# Across One Interface: A Nanobody on a YgiT-Type Zinc Finger Protein

## The two partners and the site

Our target was a YgiT-type zinc finger protein from Thiohalocapsa, and the sequence shown may be only one domain of it. Our binder was a nanobody of 118 residues.

Target sequence: MPPPALNCPNCATQRLEAVLVRYRHRLGGHALIVEDVPCLRCPECGEEYLDIATLKLIESAHTAFRDRDRNRDTTQTRRARFADLGLP
Starting binder sequence: QVQLVEYGGGSVQAGGYLRLSCVASGSISSIFAVGWYRQAPGKERELVASIFYFGLTNYADSVKGRFTISRDNAKNTVYLQMNSLKPEDTAVYYCAAVTLYGGLKTYWGQGTQVTVSS

Co-folded model of the target and the binder:
């Protein structure tokens, strides 16, 4: 079975493609840059669509990173790979 | 893990209507999109309509204005209302759920036959 074709809801006719992207999430002056985040992207308009489970995992991980970084004199930016989120 | 079951297929005269249901088991909140697809004998499977978790929909040109996809989250069910049916709509209709978390995955129903007679 071929993978299902999903068309971009913005472009109507363009087929979405599975890609890995860099995602930036901000939380109260702290930033998390997540590499290799799975998404569907429209090759025509460039819209990127993430599922809700991906967004929830990033938010949860960001909260944990911010809490570990709290009260430090360090930069407010942390970088992680998506595959490593949720690991101790 | 998502399992899907289609309901509502059958035979109808041209100009008639049918409503297909796709009932999901498991967590529908993890589903990125649900699509209805159809395959007529000797033809490739084609996308008919899709609905994304954020509410937007998409339709094939051949069904625009006649078919409507919708979702009832309380029942974990996606519907395809098919109005003004034509013999060209005759096909096996499949629903599929697409998830992205943990990699791109697709879950297919077994399909339901729709037959439209002249």
């Amino acid at each position: 079975m071929p993978p299902p074709a999903l068309n971009c809801p913005n472009c109507a006719t363009q087929r979405l493609e599975a890609v890995l992207v860099r995602y930036r999430h901000r939380l109260g002056g702290h930033a998390l840059i997540v590499e290799d985040v799975p998404c569907l992207r429209c090759p025509e308009c460039g819209e990127e669509y993430l599922d809700i489970a991906t967004l929830k995992l990033i938010e949860s991980a960001h909260t944990a990173f911010r809490d570990r970084d709290r009260n430090r004199d360090t930069t407010q930016t942390r970088r992680a790979r998506f595959a490593d989120l949720g690991l101790p | 893990q998502v399992q899907l079951v289609e309901y509502g297929g059958g035979s109808v005269q041209a100009g008639g209507y049918l409503r297909l249901s796709c009932v999901a088991s498991g967590s529908i909140s993890s589903i990125f999109a649900v699509g209805w697809y159809r395959q007529a004998p000797g033809k490739e499977r084609e996308l008919v309509a899709s609905i994304f978790y954020f509410g937007l929909t998409n339709y094939a040109d051949s069904v625009k204005g006649r078919f409507t996809i919708s979702r009832d989250n309380a029942k974990n069910t996606v519907y395809l209302q098919m109005n003004s049916l034509k013999p060209e709509d005759t096909a096996v209709y499949y629903c599929a759920a697409v998830t992205l978390y943990g990699g791109l995955k697709t879950y297919w129903g077994q399909g339901t036959q729709v037959t439209v007679s002249s």

Every structure here was a computed model, and whether a swap helped, hurt or left binding alone was also judged by computer, not measured.

The target's site had three parts. A proline-rich loop region ran from Met1 to about Leu16. A strand patch held Pro38, Cys39, Leu40 and Tyr49, with Leu50 and Asp51 just beyond. A helical patch brought in Ile52, Ala53, Leu57 and Phe82. In the starting model, the binder's CDR2 leaned on the loop and on Tyr49, CDR1 reached the strand patch, and CDR3 spanned from strand to helix. Much of this surface was greasy, but it also exposed backbone that a side chain could hydrogen bond to.

## CDR2 and the tip of CDR1

Our first variant carried two CDR2 swaps: valine in place of Phe52 and phenylalanine in place of Leu56. With both made, the binder was predicted to bind the target far worse. In the starting design, the best design so far, Phe52 lay against the target's Pro9 and Leu16, and Leu56 also met Pro9. The variant could not be placed with confidence, so there were no new contacts to read. Valine was probably too small to cover what Phe52 had covered, though the pair was never separated.

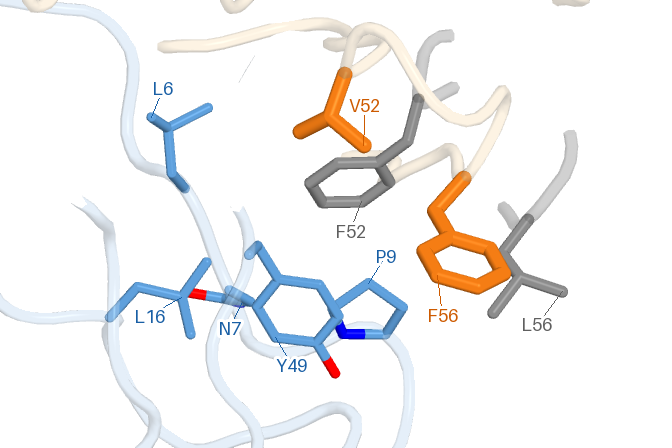
Close-up of valine in place of Phe52 and phenylalanine in place of Leu56, with the old side chains gray, the new ones orange and the target's residues, including Pro9, Leu16 and Tyr49, blue. In every panel, a dashed line is a polar contact in that particular model; some don't hold up in repeat predictions, and the text doesn't count them.

Next came threonine in place of Phe32 in CDR1, with proline in place of Ser50 and histidine in place of Tyr53 in CDR2. Binding by this mutant was predicted to be plainly diminished. Phe32 had covered the target's Leu6, Leu40, Tyr49, Leu50 and Asp51. Ser50 had only grazed Leu6, while Tyr53's side chain had hydrogen bonded to the backbone of Leu50 and rested on Asp51 and Ile52. No reliable placement emerged for the variant. Small, polar threonine may have left the greasy patch under Phe32 poorly covered.

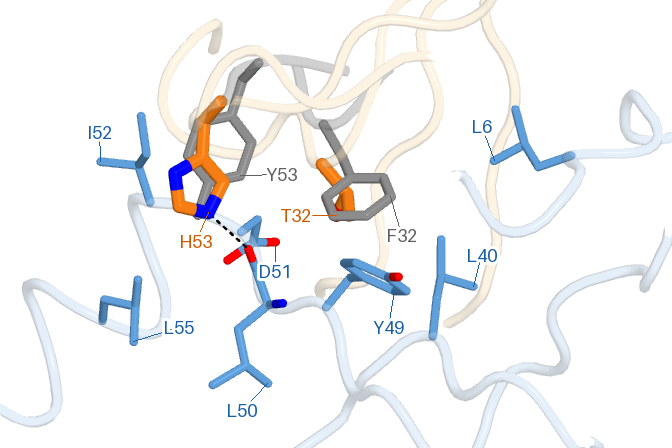
Close-up of threonine in place of Phe32 and histidine in place of Tyr53, near the target's Leu40, Tyr49, Leu50 and Ile52.

The third variant put glycine in place of Phe52 and glutamate in place of Thr106, in CDR3. Its predicted affinity trailed that of the best design so far by a wide margin. Thr106 had scarcely met the target's Pro4, whereas Phe52 was in firm contact with Pro9 and Leu16. The model was again unsure where the variant sat. Glycine has no side chain to offer those two residues, which probably mattered, but the glutamate was not tested apart from it.

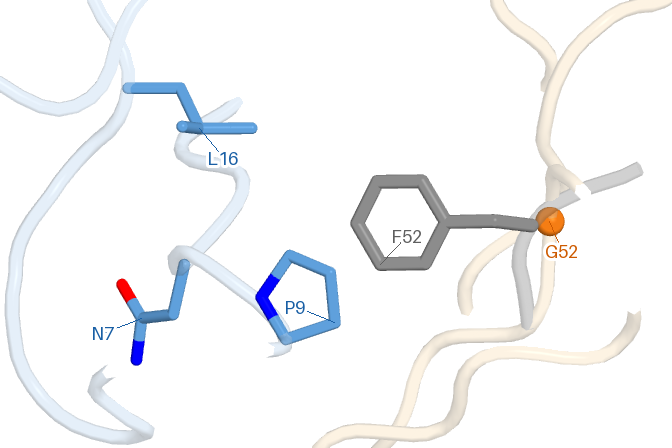
Close-up of glycine in place of Phe52, laid onto the earlier design's pose, near the target's Asn7, Pro9 and Leu16.

Then we had leucine in place of Phe52, aspartate in place of Asn58, also in CDR2, and proline in place of Leu100 in CDR3. Given these three, the model expected strongly diminished binding. Asn58's side chain had hydrogen bonded to the backbone of the target's Cys8 and Ala12, and Leu100 had rested on Cys39, Leu40 and Asp51. With no dependable pose, the new contacts stayed unknown. One likely factor was that leucine lacks the flat aromatic ring Phe52 had set against Pro9.

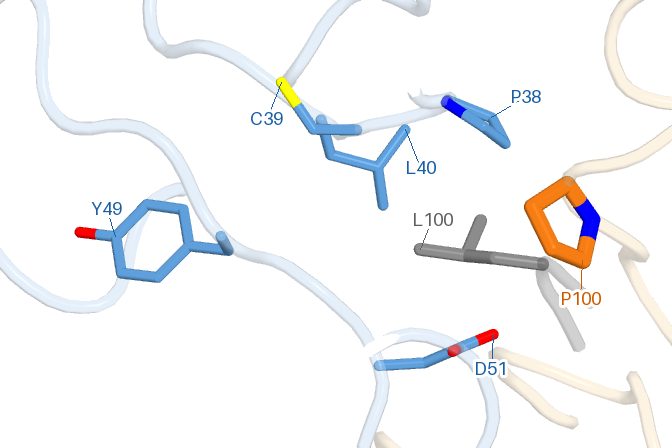
Close-up of proline in place of Leu100, near the target's Pro38, Cys39, Leu40, Tyr49 and Asp51.

## Positions 32 and 53, beside the target's Asp51

Here arginine took the place of Phe32 and phenylalanine the place of Tyr53. Once both were introduced, the predicted interaction between binder and target weakened greatly. The old residues shared one neighborhood, Phe32 on the greasy patch around Leu40 and Tyr49, Tyr53 beside Asp51 and Ile52. The variant's position could not be trusted. Phenylalanine lacks tyrosine's hydroxyl, so the side-chain hydrogen bond to Leu50's backbone could not have survived. That may be part of the answer, with the arginine's share unknown.

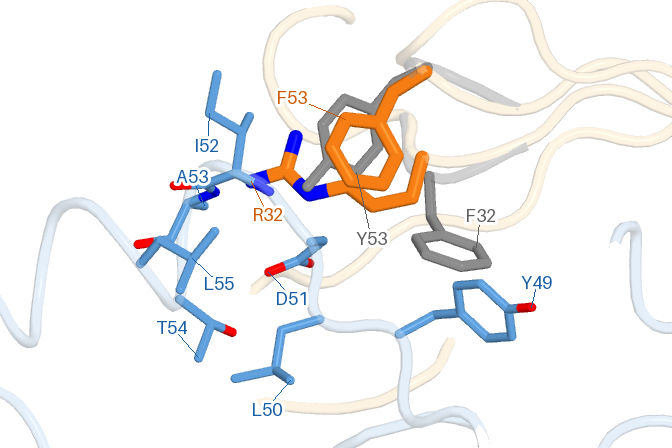
Close-up of arginine in place of Phe32 and phenylalanine in place of Tyr53, laid onto the earlier design's pose, near the target's Tyr49, Leu50, Asp51 and Ile52.

The same two positions were then changed to methionine in place of Phe32 and aspartate in place of Tyr53. With these swaps, the binder was predicted to bind the target better. Met32 kept the contacts with Leu40, Tyr49, Leu50 and Asp51 and gave up only Leu6. Asp53 stood close to the target's Asp51, a like charge that looks unfavorable, yet its side chain hydrogen bonded to the backbone of Ile52, which may have made up for it. Leu100, unedited, traded Asp51 for Pro38. This became the best design so far, and both swaps were carried forward.

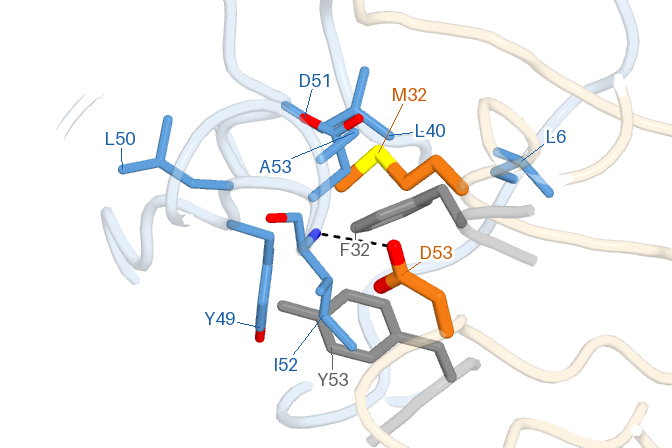
Close-up of methionine in place of Phe32 and aspartate in place of Tyr53, near the target's Leu40, Tyr49, Asp51 and Ile52.

On that design we tried leucine in place of Ser29 in CDR1, serine in place of Leu56 and isoleucine in place of Leu100. The mutant's binding was predicted to be plainly diminished. The edited positions hardly explain it: Leu29 grazed the target's Ala53 as Ser29 had, Ser56 still met Pro9, and Ile100 kept Pro38, Cys39 and Leu40. The visible loss was at unedited Asn58, which let go of Ala12, while Phe54 gained Pro9. Which swap was responsible, the contacts don't say.

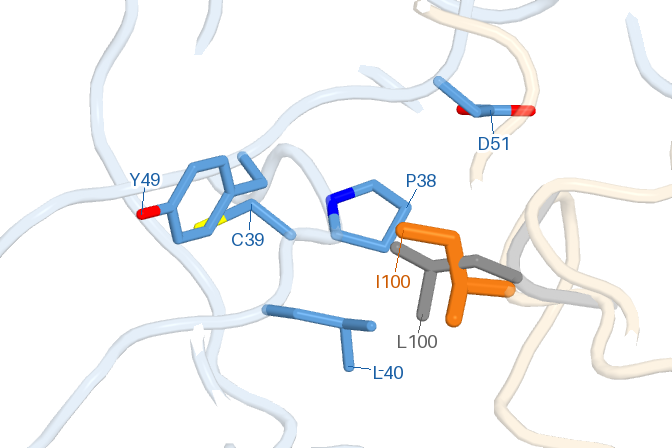
Close-up of isoleucine in place of Leu100, near the target's Pro38, Cys39, Leu40, Tyr49 and Asp51.

## Where CDR2 and CDR3 frame the site

This variant had aspartate in place of Phe52, arginine in place of Phe54, and arginine in place of Thr106. Its predicted affinity fell far short of the best design so far. Phe52 had faced Pro9 and Leu16, Phe54 had faced Tyr49, and Thr106 had touched Pro4. The variant had no pose worth reading. Putting a charge where Phe52 had met greasy residues was probably costly, though three swaps moved at once.

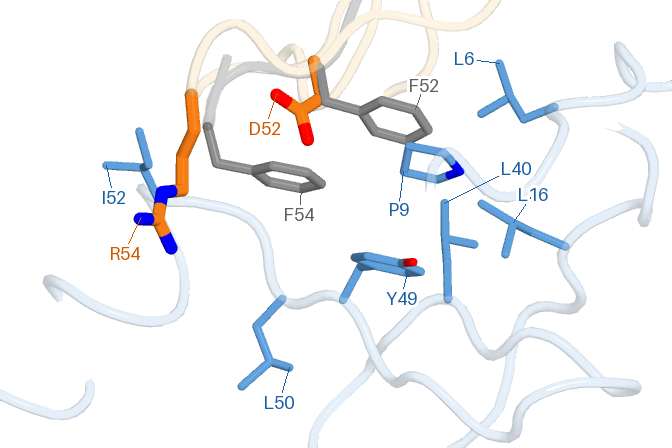
Close-up of aspartate in place of Phe52 and arginine in place of Phe54, laid onto the earlier design's pose, near the target's Pro9, Leu16 and Tyr49.

We turned next to phenylalanine in place of Ser50, serine in place of Tyr101 and aspartate in place of Leu104, the last two in CDR3. Given these, the model expected binding to be greatly diminished. Ser50 and Leu104 had made only slight contact, with the target's Leu6 and Ala18. Tyr101 had done more, resting on Ala53, Leu57 and Phe82. The variant's placement was too uncertain to interpret, but serine was likely too small to fill the space Tyr101 had occupied.

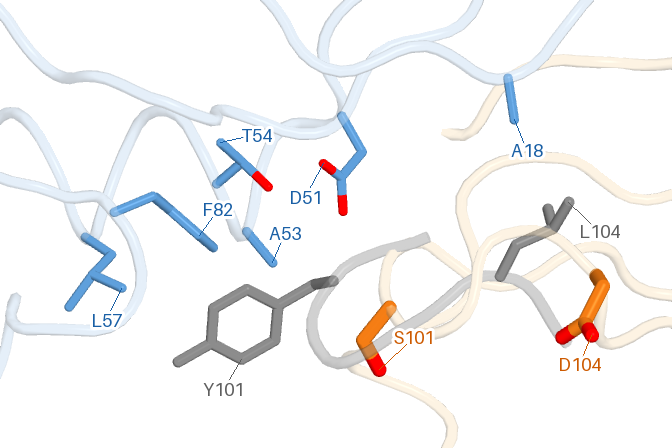
Close-up of serine in place of Tyr101 and aspartate in place of Leu104, laid onto the earlier design's pose, near the target's Ala18, Ala53, Leu57 and Phe82.

Three greasy-for-greasy swaps followed: leucine in place of Met32, isoleucine in place of Phe52 and phenylalanine in place of Val98 in CDR3. Once they were introduced, the predicted interaction weakened greatly. Met32 had covered Leu40 to Asp51 on the target's strand side, and Val98 had met Leu6. No new contacts could be read with confidence. Isoleucine kept the greasy character of Phe52 but not its ring, a plausible though unproven reason.

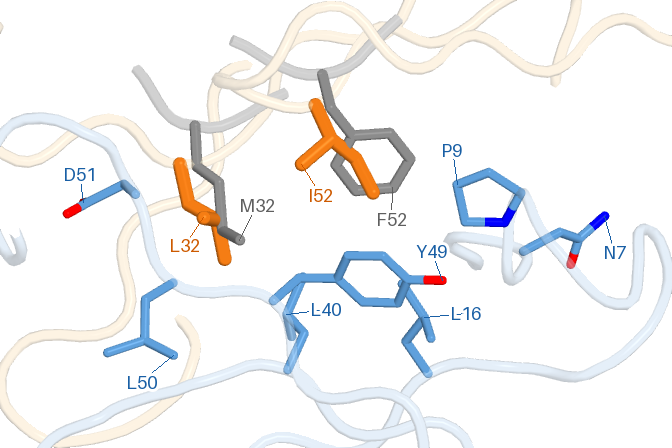
Close-up of leucine in place of Met32 and isoleucine in place of Phe52, near the target's Pro9, Leu16, Leu40 and Tyr49.

## The CDR3 flank and its neighbors

Phenylalanine in place of Val98 returned, now with valine in place of Leu104. With this pair, the binder was predicted to bind the target about equally well. Phe98 kept Leu6 and added Pro4, as a larger side chain might. Val104 only brushed Ala18, just as Leu104 had. The extra contact brought no clear predicted gain, and the best design so far stayed as it was.

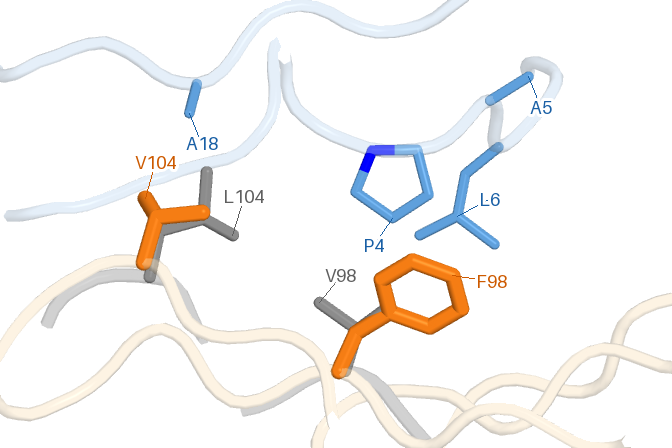
Close-up of phenylalanine in place of Val98 and valine in place of Leu104, near the target's Pro4, Leu6 and Ala18.

Then came asparagine in place of Asp53 and serine in place of Leu100. The mutant's binding was predicted to be severely diminished. Asparagine would have removed the like charge beside the target's Asp51, so that charge was evidently not the whole story. Leu100 had rested on Pro38, Cys39 and Leu40, where small, polar serine was probably a poor substitute. The variant gave no clear pose, and the two effects remained tangled.

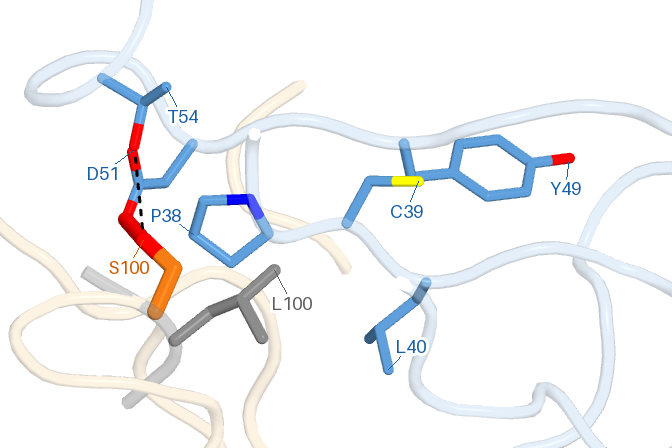
Close-up of serine in place of Leu100, near the target's Pro38, Cys39, Leu40 and Tyr49.

Leucine in place of Phe52 also came back, with threonine in place of Val98 and valine in place of Leu104. The predicted affinity trailed that of the best design so far by a long way. Valine at 104 had looked harmless beside Phe98, which turns attention to the other two. Phe52 had covered Pro9 and Leu16, and Val98 had covered Leu6. The model could not settle the variant on the target; loss of the aromatic ring was again a likely contributor.

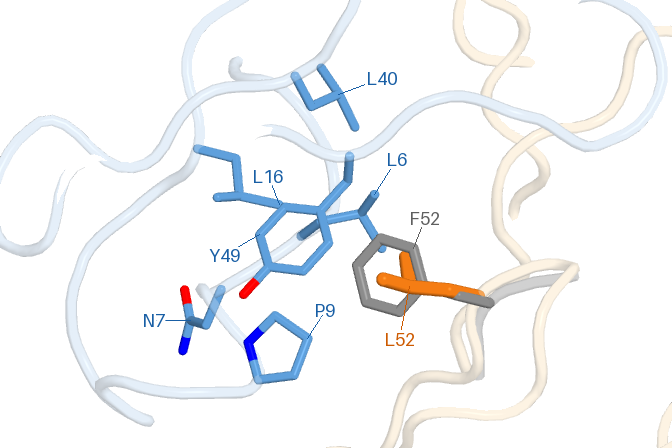
Close-up of leucine in place of Phe52, near the target's Leu6, Asn7, Pro9 and Leu16.

The next variant combined asparagine in place of Met32, valine in place of Asp53 and valine in place of Tyr101. Given these, the model expected much weaker binding. Met32 had lain over Leu40, Tyr49, Leu50 and Asp51, and Tyr101 over Ala53, Leu57 and Phe82. The variant's pose was unreliable. Valine's side chain cannot hydrogen bond, so Asp53's link to the backbone of Ile52 would have been lost, one probable cost among three swaps.

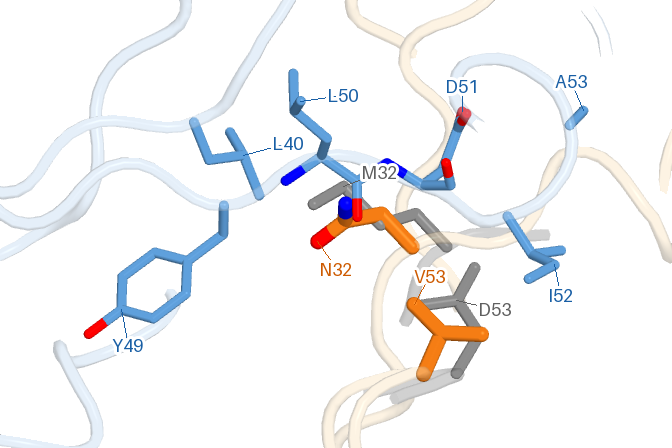
Close-up of asparagine in place of Met32 and valine in place of Asp53, near the target's Leu40, Tyr49, Asp51 and Ile52.

## Phe54 and the target's Tyr49

In CDR2, leucine took the place of Phe54, and in CDR3, methionine the place of Leu104. Once both were in, the predicted interaction weakened plainly. Leu54 left Tyr49 and met Ile52 instead. Met104 made a fuller contact with Ala18, and Leu56 picked up Tyr49, but Asn58 lost Ala12 and Tyr101 lost Ala53. Replacing one aromatic side chain against another may have cost more than the new contacts returned.

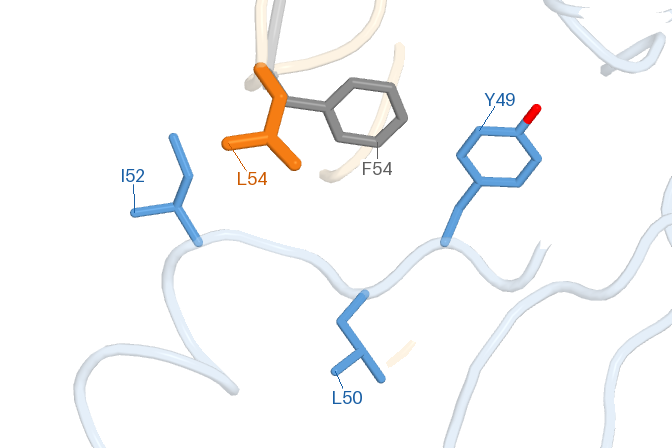
Close-up of leucine in place of Phe54, near the target's Tyr49, Leu50 and Ile52.

Alanine in place of Phe54 was then paired with serine in place of Leu56. With both, the binder was predicted to bind the target far worse. Ser56 still met Pro9, but Ala54 held no steady contact with the target, probably because it was too small to reach Tyr49. Nearby, Asp53 lost its packing on Asp51, and Asn58 lost Ala12. The serine was not cleared of blame.

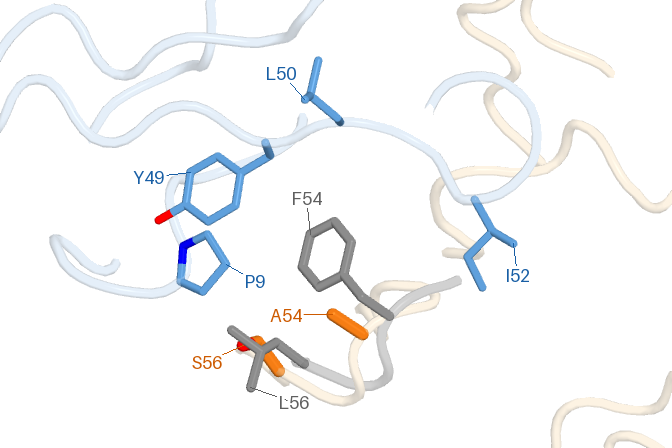
Close-up of alanine in place of Phe54 and serine in place of Leu56, near the target's Pro9, Tyr49, Leu50 and Ile52.

## CDR3 from the target's N-terminus to its helix

Three CDR3 swaps came together here: phenylalanine in place of Val98, phenylalanine in place of Tyr101 and tryptophan in place of Thr106. The mutant's binding was predicted to be enhanced. Phe98 met Pro4 as well as Leu6. Phe101 kept Ala53, Leu57 and Phe82, added Thr54, and hydrogen bonded to Asp51 through its own backbone. Trp106 spread over Pro2, Pro3 and Pro4, and its side chain hydrogen bonded to the backbone of Met1. A broad aromatic surface suited those prolines, we would infer, but the three contributions were not separated. All three swaps went into the best design so far.

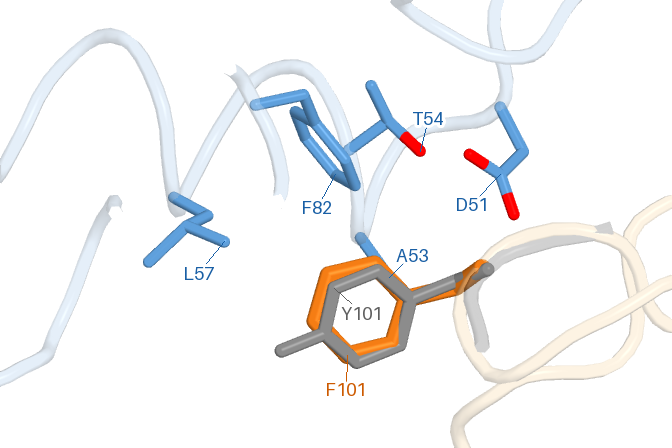
Close-up of phenylalanine in place of Tyr101, near the target's Asp51, Ala53, Thr54, Leu57 and Phe82.

## The outer edge of CDR2 and the base of CDR3

Arginine now stood in place of Leu56, glutamate in place of Asn58, and methionine in place of Ala96 at the start of CDR3. The predicted affinity exceeded that of the best design so far. Arg56 kept Pro9 and added a side-chain hydrogen bond to its backbone. Glu58 gave up Asn58's hydrogen bonds to Cys8 and Ala12, but still met Asn7 and Ala12 and gained Pro9. Met96 reached Leu6 as well as Pro4, as its greater length might allow. There were small losses elsewhere: Tyr37 from Ala5, Phe52 from Leu6, and Trp108 from Met1. The three swaps were carried forward as a group.

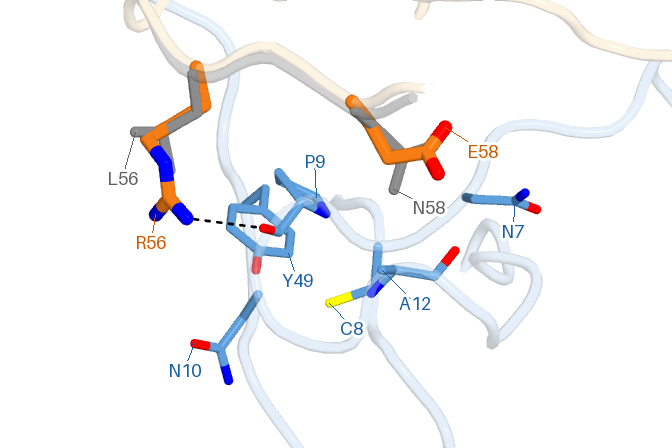
Close-up of arginine in place of Leu56 and glutamate in place of Asn58, near the target's Asn7, Cys8, Pro9 and Ala12.

## The whole interface

That variant was the overall best, predicted to bind far better than the starting design, with moderate confidence in its modelled interface. It carried Met32, Asp53, Arg56, Glu58, Met96, Phe98, Phe101 and Trp106.

Overall best binder sequence: QVQLVEYGGGSVQAGGYLRLSCVASGSISSIMAVGWYRQAPGKERELVASIFDFGRTEYADSVKGRFTISRDNAKNTVYLQMNSLKPEDTAVYYCMAFTLFGGLKWYWGQGTQVTVSS

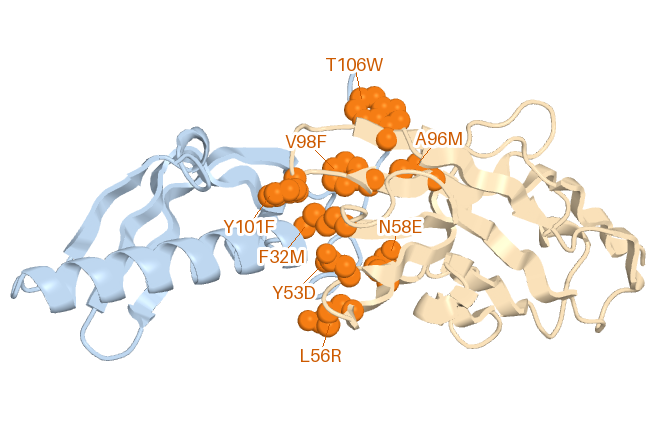
The whole final complex, with the target pale blue, the binder pale orange and the side chains that differ from the start shown as orange spheres.

## What this target wants from a binder

The predictions favored keeping phenylalanine at position 52, against the target's Pro9 and Leu16. Valine, glycine, leucine, isoleucine and aspartate all accompanied large predicted losses, though always alongside other swaps. They also favored phenylalanine at 54, facing Tyr49; leucine, alanine and arginine there all came with losses.

At position 32, a large, uncharged, greasy side chain suited the patch from Leu40 to Asp51. Methionine did best in its pairing, while threonine, asparagine and arginine fared poorly. Leucine did too, but beside a changed Phe52. Position 53 favored aspartate, despite the nearby Asp51, and its side-chain hydrogen bond to Ile52's backbone is the likeliest reason.

In CDR3, leucine at 100 was best left alone, and 101 wanted a large aromatic against the helical patch, not serine or valine. Position 106 favored tryptophan over the N-terminal prolines, while variants with glutamate or arginine there did badly. Phenylalanine at 98 and methionine at 96 extended the greasy cover, but neither was shown to help by itself.

At the edge of CDR2, arginine at 56 and glutamate at 58 belonged to a favorable group, so their separate worth remains open. The broad advice from these predictions is to cover the prolines and Tyr49 with aromatic side chains, use polar ones where they can reach exposed backbone, and avoid small or charged replacements at the greasy center.